Designing a minibinder for a Kushneria fasciclin domain protein

An arginine projects from a helix of the target, a fasciclin domain-containing protein from Kushneria, placing a positive charge in a site otherwise rich in leucine, valine and proline. Every structure and effect described here is a prediction, and none draws on binding measurements.

Target sequence: MIKRSITLTSLVLALSATSLSAQAASAGDASSPSLGQQQARHQQRHQSVRDQAQYDSLLQALKAKGDFSRLLDAFDRAGLTDLLSGDGPHTLFAPTDEAFAQMPEAQRQILNSDDTERLRKLLRYHLMPGLMPQEALGVVEHPQALTGQLKIQQQQGRATVNGADIAPSQIVTRNGIIHPINQVLMPYYEN

Starting binder, 63 residues in three helices: MSEEEAERILKYFERLAKKVKNPELKKIAEENIDWLKRIGVDKIPDKTIEIILPFLLALVKKR

Folding the sequences together gives this model.
């Protein structure tokens, strides 16, 4: 039998079976909070991704940068701007205005179509739940976006997603990370 | 999913992060988990869990 993905239902069932055997052990796991308090004062000076955030949201960052006006218009037309300002964490592969200008004419019709569902599906393809900072690009070759599988490759210091170049600097926000890209992503997966 | 189920999933994710061998990837795994905790267990979408789990598993396998 071919298993293609782990579903939430399967995960919950597996963890529930484990919790039955752990039920007797939970009574003894109480720890003193005073030790944790002292360890917090000596914590490493490591900055989390969230502490590096310059913007409150993906939406705020895209507006502030000025290079993503066509992407923002597309999200607005599709009624999806809430994904950019809502709860994260998300990683957005964000085509620049130049990337939109370079779209083949045949592909540009998705942007202008009365069929907003195709536009919504396309835009969700650029958004992945989870934080995939620059250091993790390519560790998972085929991560899952909201509407399909992506392909990330890294060679000789160059990272790509579905063949689009990923800019060397990322944008960190409180609800996710933006990787600017030089092409609009088209679905790579098979139906 | 229930808040209790989400808490069990997050504890499982914490165990996965402890198994990550590469220190830089381990920090990334821990940051994903910390972020999920901060948005609240009752607010985590099911699809978010389904997508983050394979990512965490891939981090565990990487040397």
């Amino acid at each position: 039998m071919i298993k293609r993905s782990i579903t939430l239902t399967s995960l919950v069932l597996a963890l529930s079976a484990t919790s039955l055997s752990a039920q007797a052990a939970s009574a003894g796991d109480a720890s003193s909070p005073s030790l944790g308090q002292q360890q917090a004062r000596h914590q490493q000076r490591h900055q989390s991704v969230r502490d590096q955030a310059q913007y409150d949201s993906l939406l705020q960052a895209l507006k502030a940068k000025g290079d993503f006006s066509r992407l923002l218009d597309a999200f607005d037309r599709a009624g999806l701007t809430d994904l950019l300002s809502g709860d994260g964490p998300h990683t957005l592969f964000a085509p620049t205005d130049e990337a939109f200008a370079q779209m083949p004419e045949a592909q540009r019709q998705i942007l202008n179509s009365d069929d907003t569902e195709r536009l919504r599906k396309l835009l969700r393809y650029h958004l992945m739940p989870g934080l995939m900072p620059q250091e993790a690009l390519g560790v998972v070759e085929h991560p899952q976006a909201l509407t399909g599988q992506l392909k990330i490759q890294q060679q000789q210091g160059r990272a790509t997603v579905n063949g689009a170049d990923i800019a060397p600097s990322q944008i960190v926000t409180r609800n996710g990370i933006i990787h600017p890209i030089n092409q609009v992503l088209m679905p790579y997966y098979e139906n | 999913m229930s808040e209790e189920e989400a808490e069990r999933i997050l504890k499982y994710f914490e165990r996965l992060a402890k198994k990550v061998k590469n220190p830089e990837l381990k920090k990334i795994a821990e940051e994903n988990i910390d972020w999920l905790k901060r948005i609240g267990v009752d607010k985590i979408p099911d699809k978010t869990i389904e997508i983050i789990l394979p990512f965490l598993l891939a981090l565990v396998k990487k040397r």

Each variant is compared with the parent sequence, meaning the best design up to that point. All substitutions are in the binder.

What happens when p.Glu31Asp in helix 2 is paired with p.Thr48His in helix 3? The variant ranks far better and becomes the parent sequence. Asp31, though shorter, keeps the glutamate's packing against target Ser48 and Val49 and its hydrogen bond to the Val49 backbone. Binder Thr48 touches only target Pro129, whereas histidine also reaches Gly88, Pro89 and His90, hydrogen bonding to the backbone of the first two. These additions look useful, but the pair alone cannot show which substitution matters.

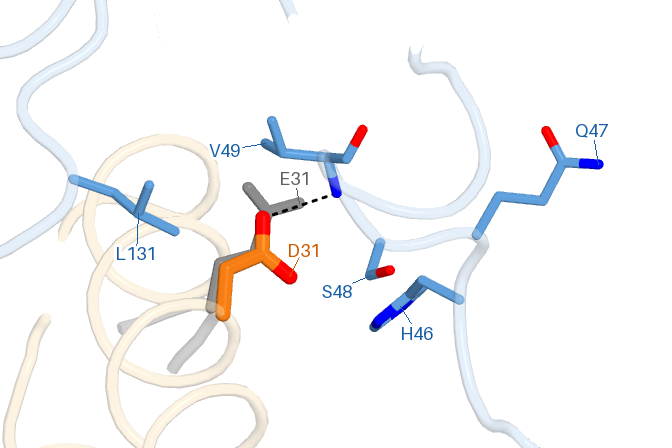
Binder p.Glu31Asp near target Ser48 and Val49, with the old side chain gray, the new one orange and target residues blue. These views use one predicted model apiece and draw its polar contacts as dashes; the text counts only contacts that most of the models share.

How does p.Arg8Thr in helix 1 fare? It ranks about the same and is not kept. Arginine only grazes target Leu15 and Ser16, while threonine rests against Leu15. Elsewhere, binder Trp35 trades a backbone hydrogen bond with target Arg174 for one with Asp87, to no net effect.

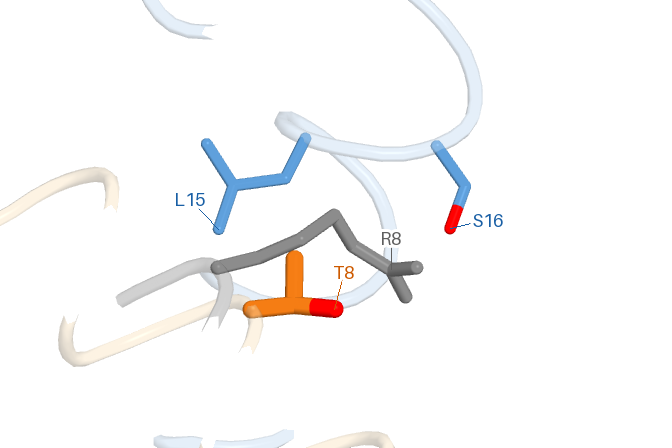
Binder p.Arg8Thr beside target Leu15 and Ser16.

What does removing one carbon through p.Ile28Val do? It brings a predicted gain and is carried forward. In helix 2, valine meets the same target residues as isoleucine: Pro133, Glu135 and Ala136. The benefit may be indirect, since binder Glu24 no longer sits close to the like charge of target Glu135, and binder Arg8 now touches target Ser19.

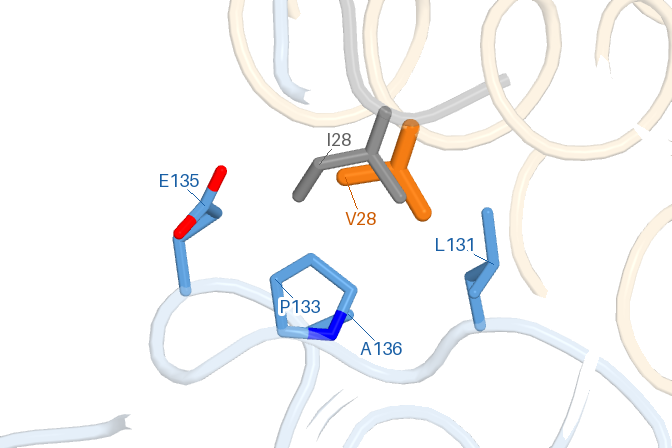
Binder p.Ile28Val with target Pro133, Glu135 and Ala136.

Does p.Lys62His, in the binder's C-terminal loop, alter the ranking? There is essentially no change, and the parent sequence stands. Both side chains lie against target Val139, whose hydrocarbon side chain offers neither a polar partner.

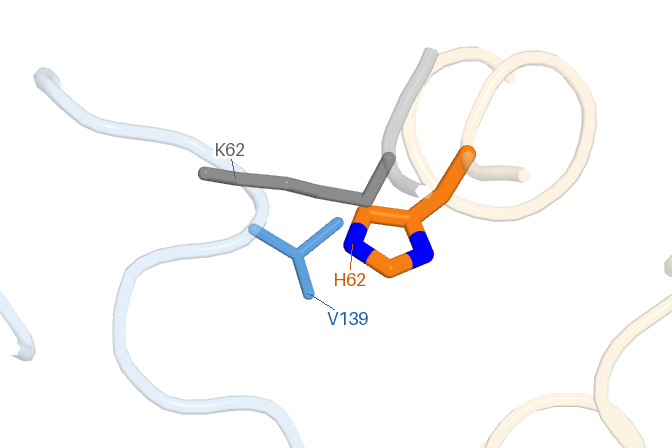
Binder p.Lys62His next to target Val139.

What comes of combining p.Lys27Arg, p.Ile51Thr and p.Phe55Met? The variant ranks better, and all three are kept. In helix 2, Arg27 stays against target His46 but loses the lysine's hydrogen bond to the Gln47 backbone. In helix 3, Thr51 retains target Pro129 and exchanges Gln144 for Met128, while the flexible Met55 touches target Val140 in place of Met132 and Ala136. This reshuffling does not clearly explain the gain, and no single substitution can take the credit.

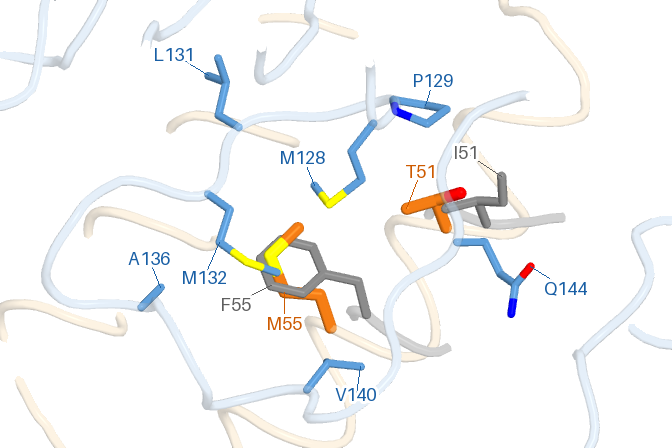
Binder p.Phe55Met and p.Ile51Thr among target Met128, Pro129, Met132, Ala136, Val140 and Gln144.

How does p.Lys62His behave in this new parent sequence? It again ranks about level, so lysine stays. Contact with target Val139 survives the exchange, suggesting that either side chain covers it adequately.

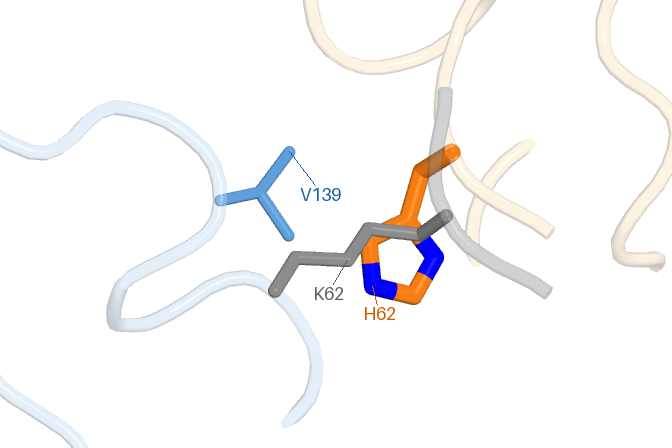
Target Val139 beside the binder substitution p.Lys62His.

What is the effect of p.Trp35Glu in helix 2? It gives a predicted gain, and the variant becomes the parent sequence. Tryptophan spreads over target Arg50, Pro89, Arg174 and Asn175 and hydrogen bonds to the Asp87 backbone. Glutamate gives up most of this, keeping Pro89 and forming a salt bridge with Arg50. Matching that arginine's charge appears to be worth more than broad aromatic contact, perhaps partly because the binder's own Arg38 also lies close to it.

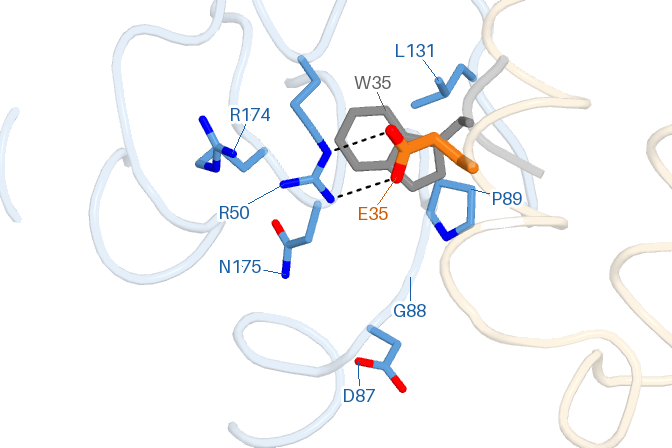
Binder p.Trp35Glu with target Arg50, Asp87, Pro89, Arg174 and Asn175.

How do p.Val28Glu, p.Lys47Ala and p.Lys62Leu fare together? The variant ranks far worse and is dropped. It has no reliably predicted placement on the target, so only the old contacts offer clues. Glutamate at binder position 28 would sit beside target Glu135, inviting repulsion, and alanine might forfeit the hydrogen bond from binder Lys47 to the target's Leu146 backbone. Leucine seems compatible with target Val139, though none of these effects is isolated.

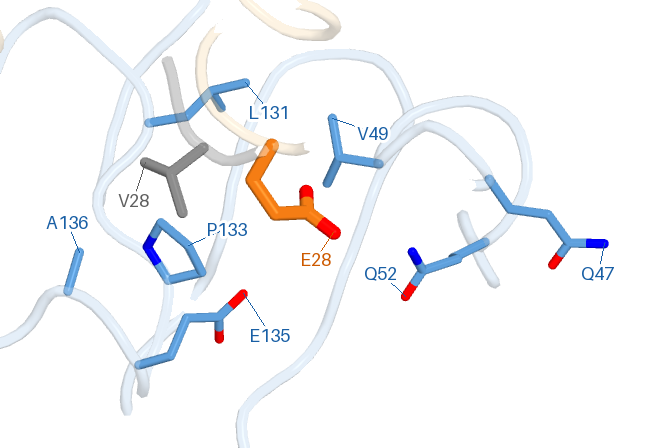
Binder p.Val28Glu, overlaid on the parent's pose, near target Pro133, Glu135 and Ala136.

What follows from p.Tyr12Val in helix 1? The ranking holds about steady, and tyrosine is retained. The ring spans target Leu11 and Leu15, while the smaller valine reaches only Leu15. Binder Ile9 also shifts from those leucines to target Val12, suggesting that this nonpolar surface accepts more than one packing arrangement.

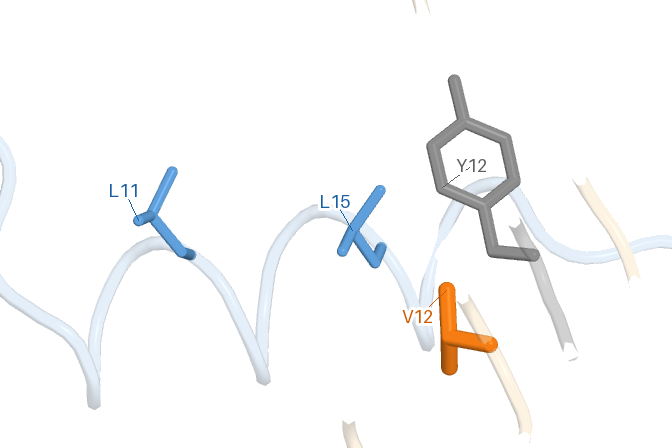
Binder p.Tyr12Val facing target Leu11 and Leu15.

What do p.Lys11Ile and p.Glu30Lys do as a pair? They yield neither a predicted gain nor a loss and are not adopted. These positions, in helices 1 and 2, make no lasting contact with the target before or after, which probably explains why their charges matter so little.

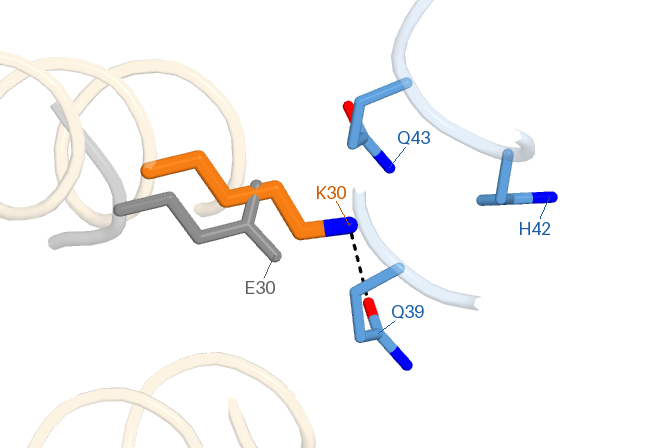
Binder p.Glu30Lys shown with target Gln39, His42 and Gln43.

Where does a variant with p.Asn32Arg and p.Glu35Trp rank? It shows a large predicted loss and is discarded, with no trustworthy model of the complex. In the parent sequence, Asn32 nestles against target Leu131 and hydrogen bonds to its backbone, while Glu35 pairs with target Arg50. Tryptophan cannot make that salt bridge, yet an earlier parent carrying it docks and differs from this variant only at position 32. That implicates arginine, which may be too long for the asparagine's place.

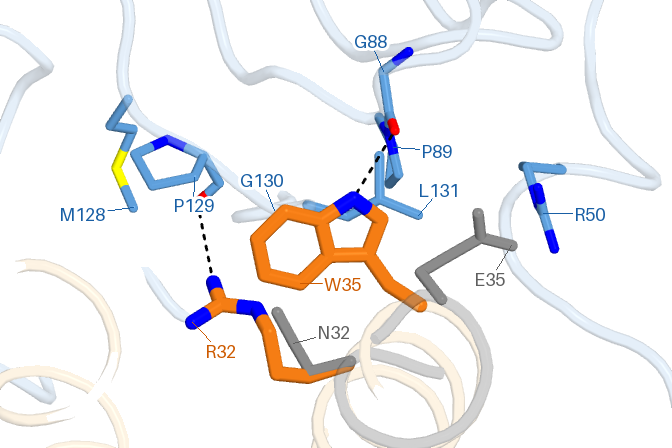
Binder p.Glu35Trp and p.Asn32Arg with target Arg50, Pro89, Gly130 and Leu131.

How does p.Tyr12His compare with the parent sequence? It ranks about equally and is set aside. Like valine, histidine keeps target Leu15 and loses Leu11, so tyrosine's longer reach appears dispensable.

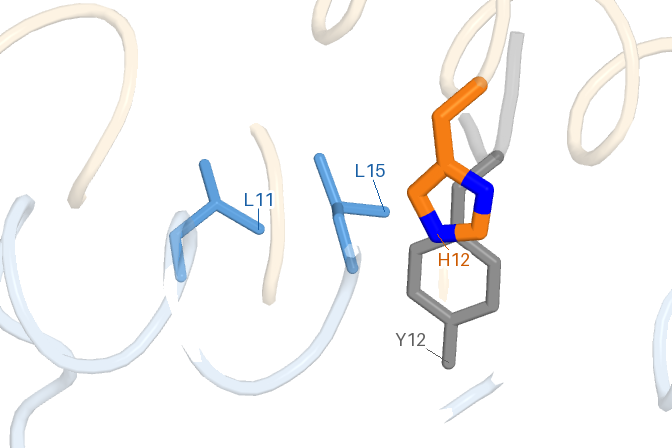
Binder p.Tyr12His alongside target Leu11 and Leu15.

What changes with p.Leu59Phe in helix 3? The ranking is much the same, and leucine remains. Phenylalanine preserves the contact with target Val139 and extends to Ala136, showing that an added nonpolar contact need not produce a predicted gain.

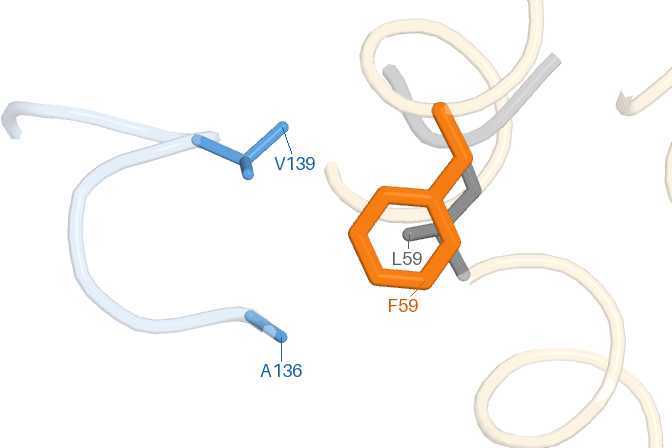
Binder p.Leu59Phe by target Ala136 and Val139.

What happens when p.His48Thr restores the starting residue? The variant ranks about the same, so the parent sequence keeps histidine. Threonine touches only target Pro129, giving up His90 and the backbone hydrogen bonds to Gly88 and Pro89. New contacts may compensate: binder Asp34 forms a salt bridge with target Arg45, and binder Arg38 and Ile39 engage target Asp87. Histidine is therefore unnecessary here. This hints that Asp31 contributes to the first variant's gain, although the surrounding sequence now differs.

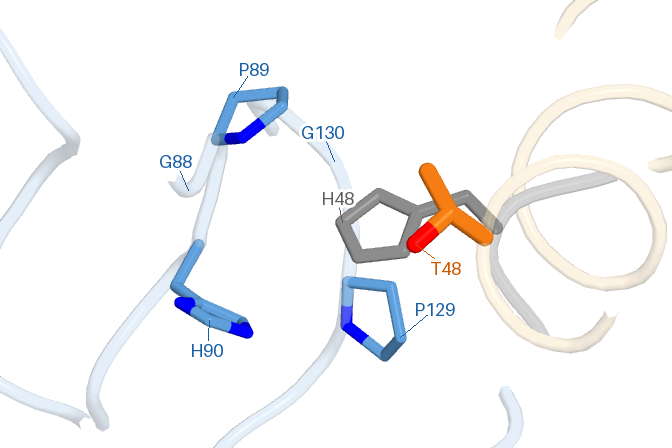
Binder p.His48Thr with target Gly88, Pro89, His90 and Pro129.

What results from p.Glu35Trp, p.Lys47Asp and p.Ile52Ser together? The predicted loss is large, and none is kept. Trp35 covers target Arg50 and its surroundings without the salt bridge. Asp47 touches target Pro129 instead of bonding to the Leu146 backbone, and the small, polar Ser52 loses isoleucine's contact with target Gly130. Binder Asp31 also loses its hydrogen bond to target Val49. The earlier result at position 35 suggests that tryptophan explains part of the loss, while the shares of the other two remain unknown.

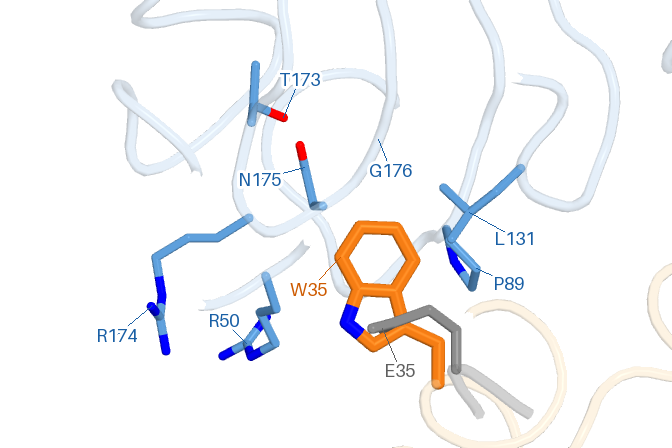
Binder p.Glu35Trp amid target Arg50, Pro89, Leu131, Arg174, Asn175 and Gly176.

The best design overall carries p.Lys27Arg, p.Ile28Val, p.Glu31Asp, p.Trp35Glu, p.Thr48His, p.Ile51Thr and p.Phe55Met. It ranks far better than the start, and its interface is predicted with confidence.

Its sequence: MSEEEAERILKYFERLAKKVKNPELKRVAEDNIDELKRIGVDKIPDKHIETILPMLLALVKKR

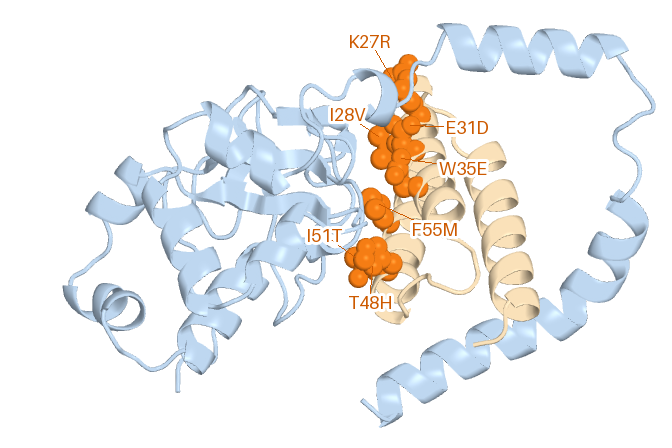
The whole final complex, with the target pale blue, the binder pale orange and side chains that differ from the start as orange spheres.

The predictions favor a binder whose helix 2 matches the target in charge and size. The clearest preferences are glutamate over tryptophan at position 35, facing target Arg50, and valine over isoleucine at 28, against target Pro133, Glu135 and Ala136. Between them, the short polar Asp31 and Asn32 hydrogen bond to the target's backbone.

In helix 3, the favored design has Lys47 bonding to target Leu146, Thr51 and Ile52 against target Pro129 and Gly130, and a nonpolar residue at 59 on target Val139. Helix 1 supplies nonpolar cover for target Leu11 and Leu15. Binder positions 8, 11, 12, 30, 48 and 59 tolerate the alternatives tried, and 62 accepts histidine.

The predictions argue against a long, positive side chain at binder position 32. They also caution against an acid at 28, removing Lys47, or a small polar residue at 52, although these are seen only in combination with other substitutions.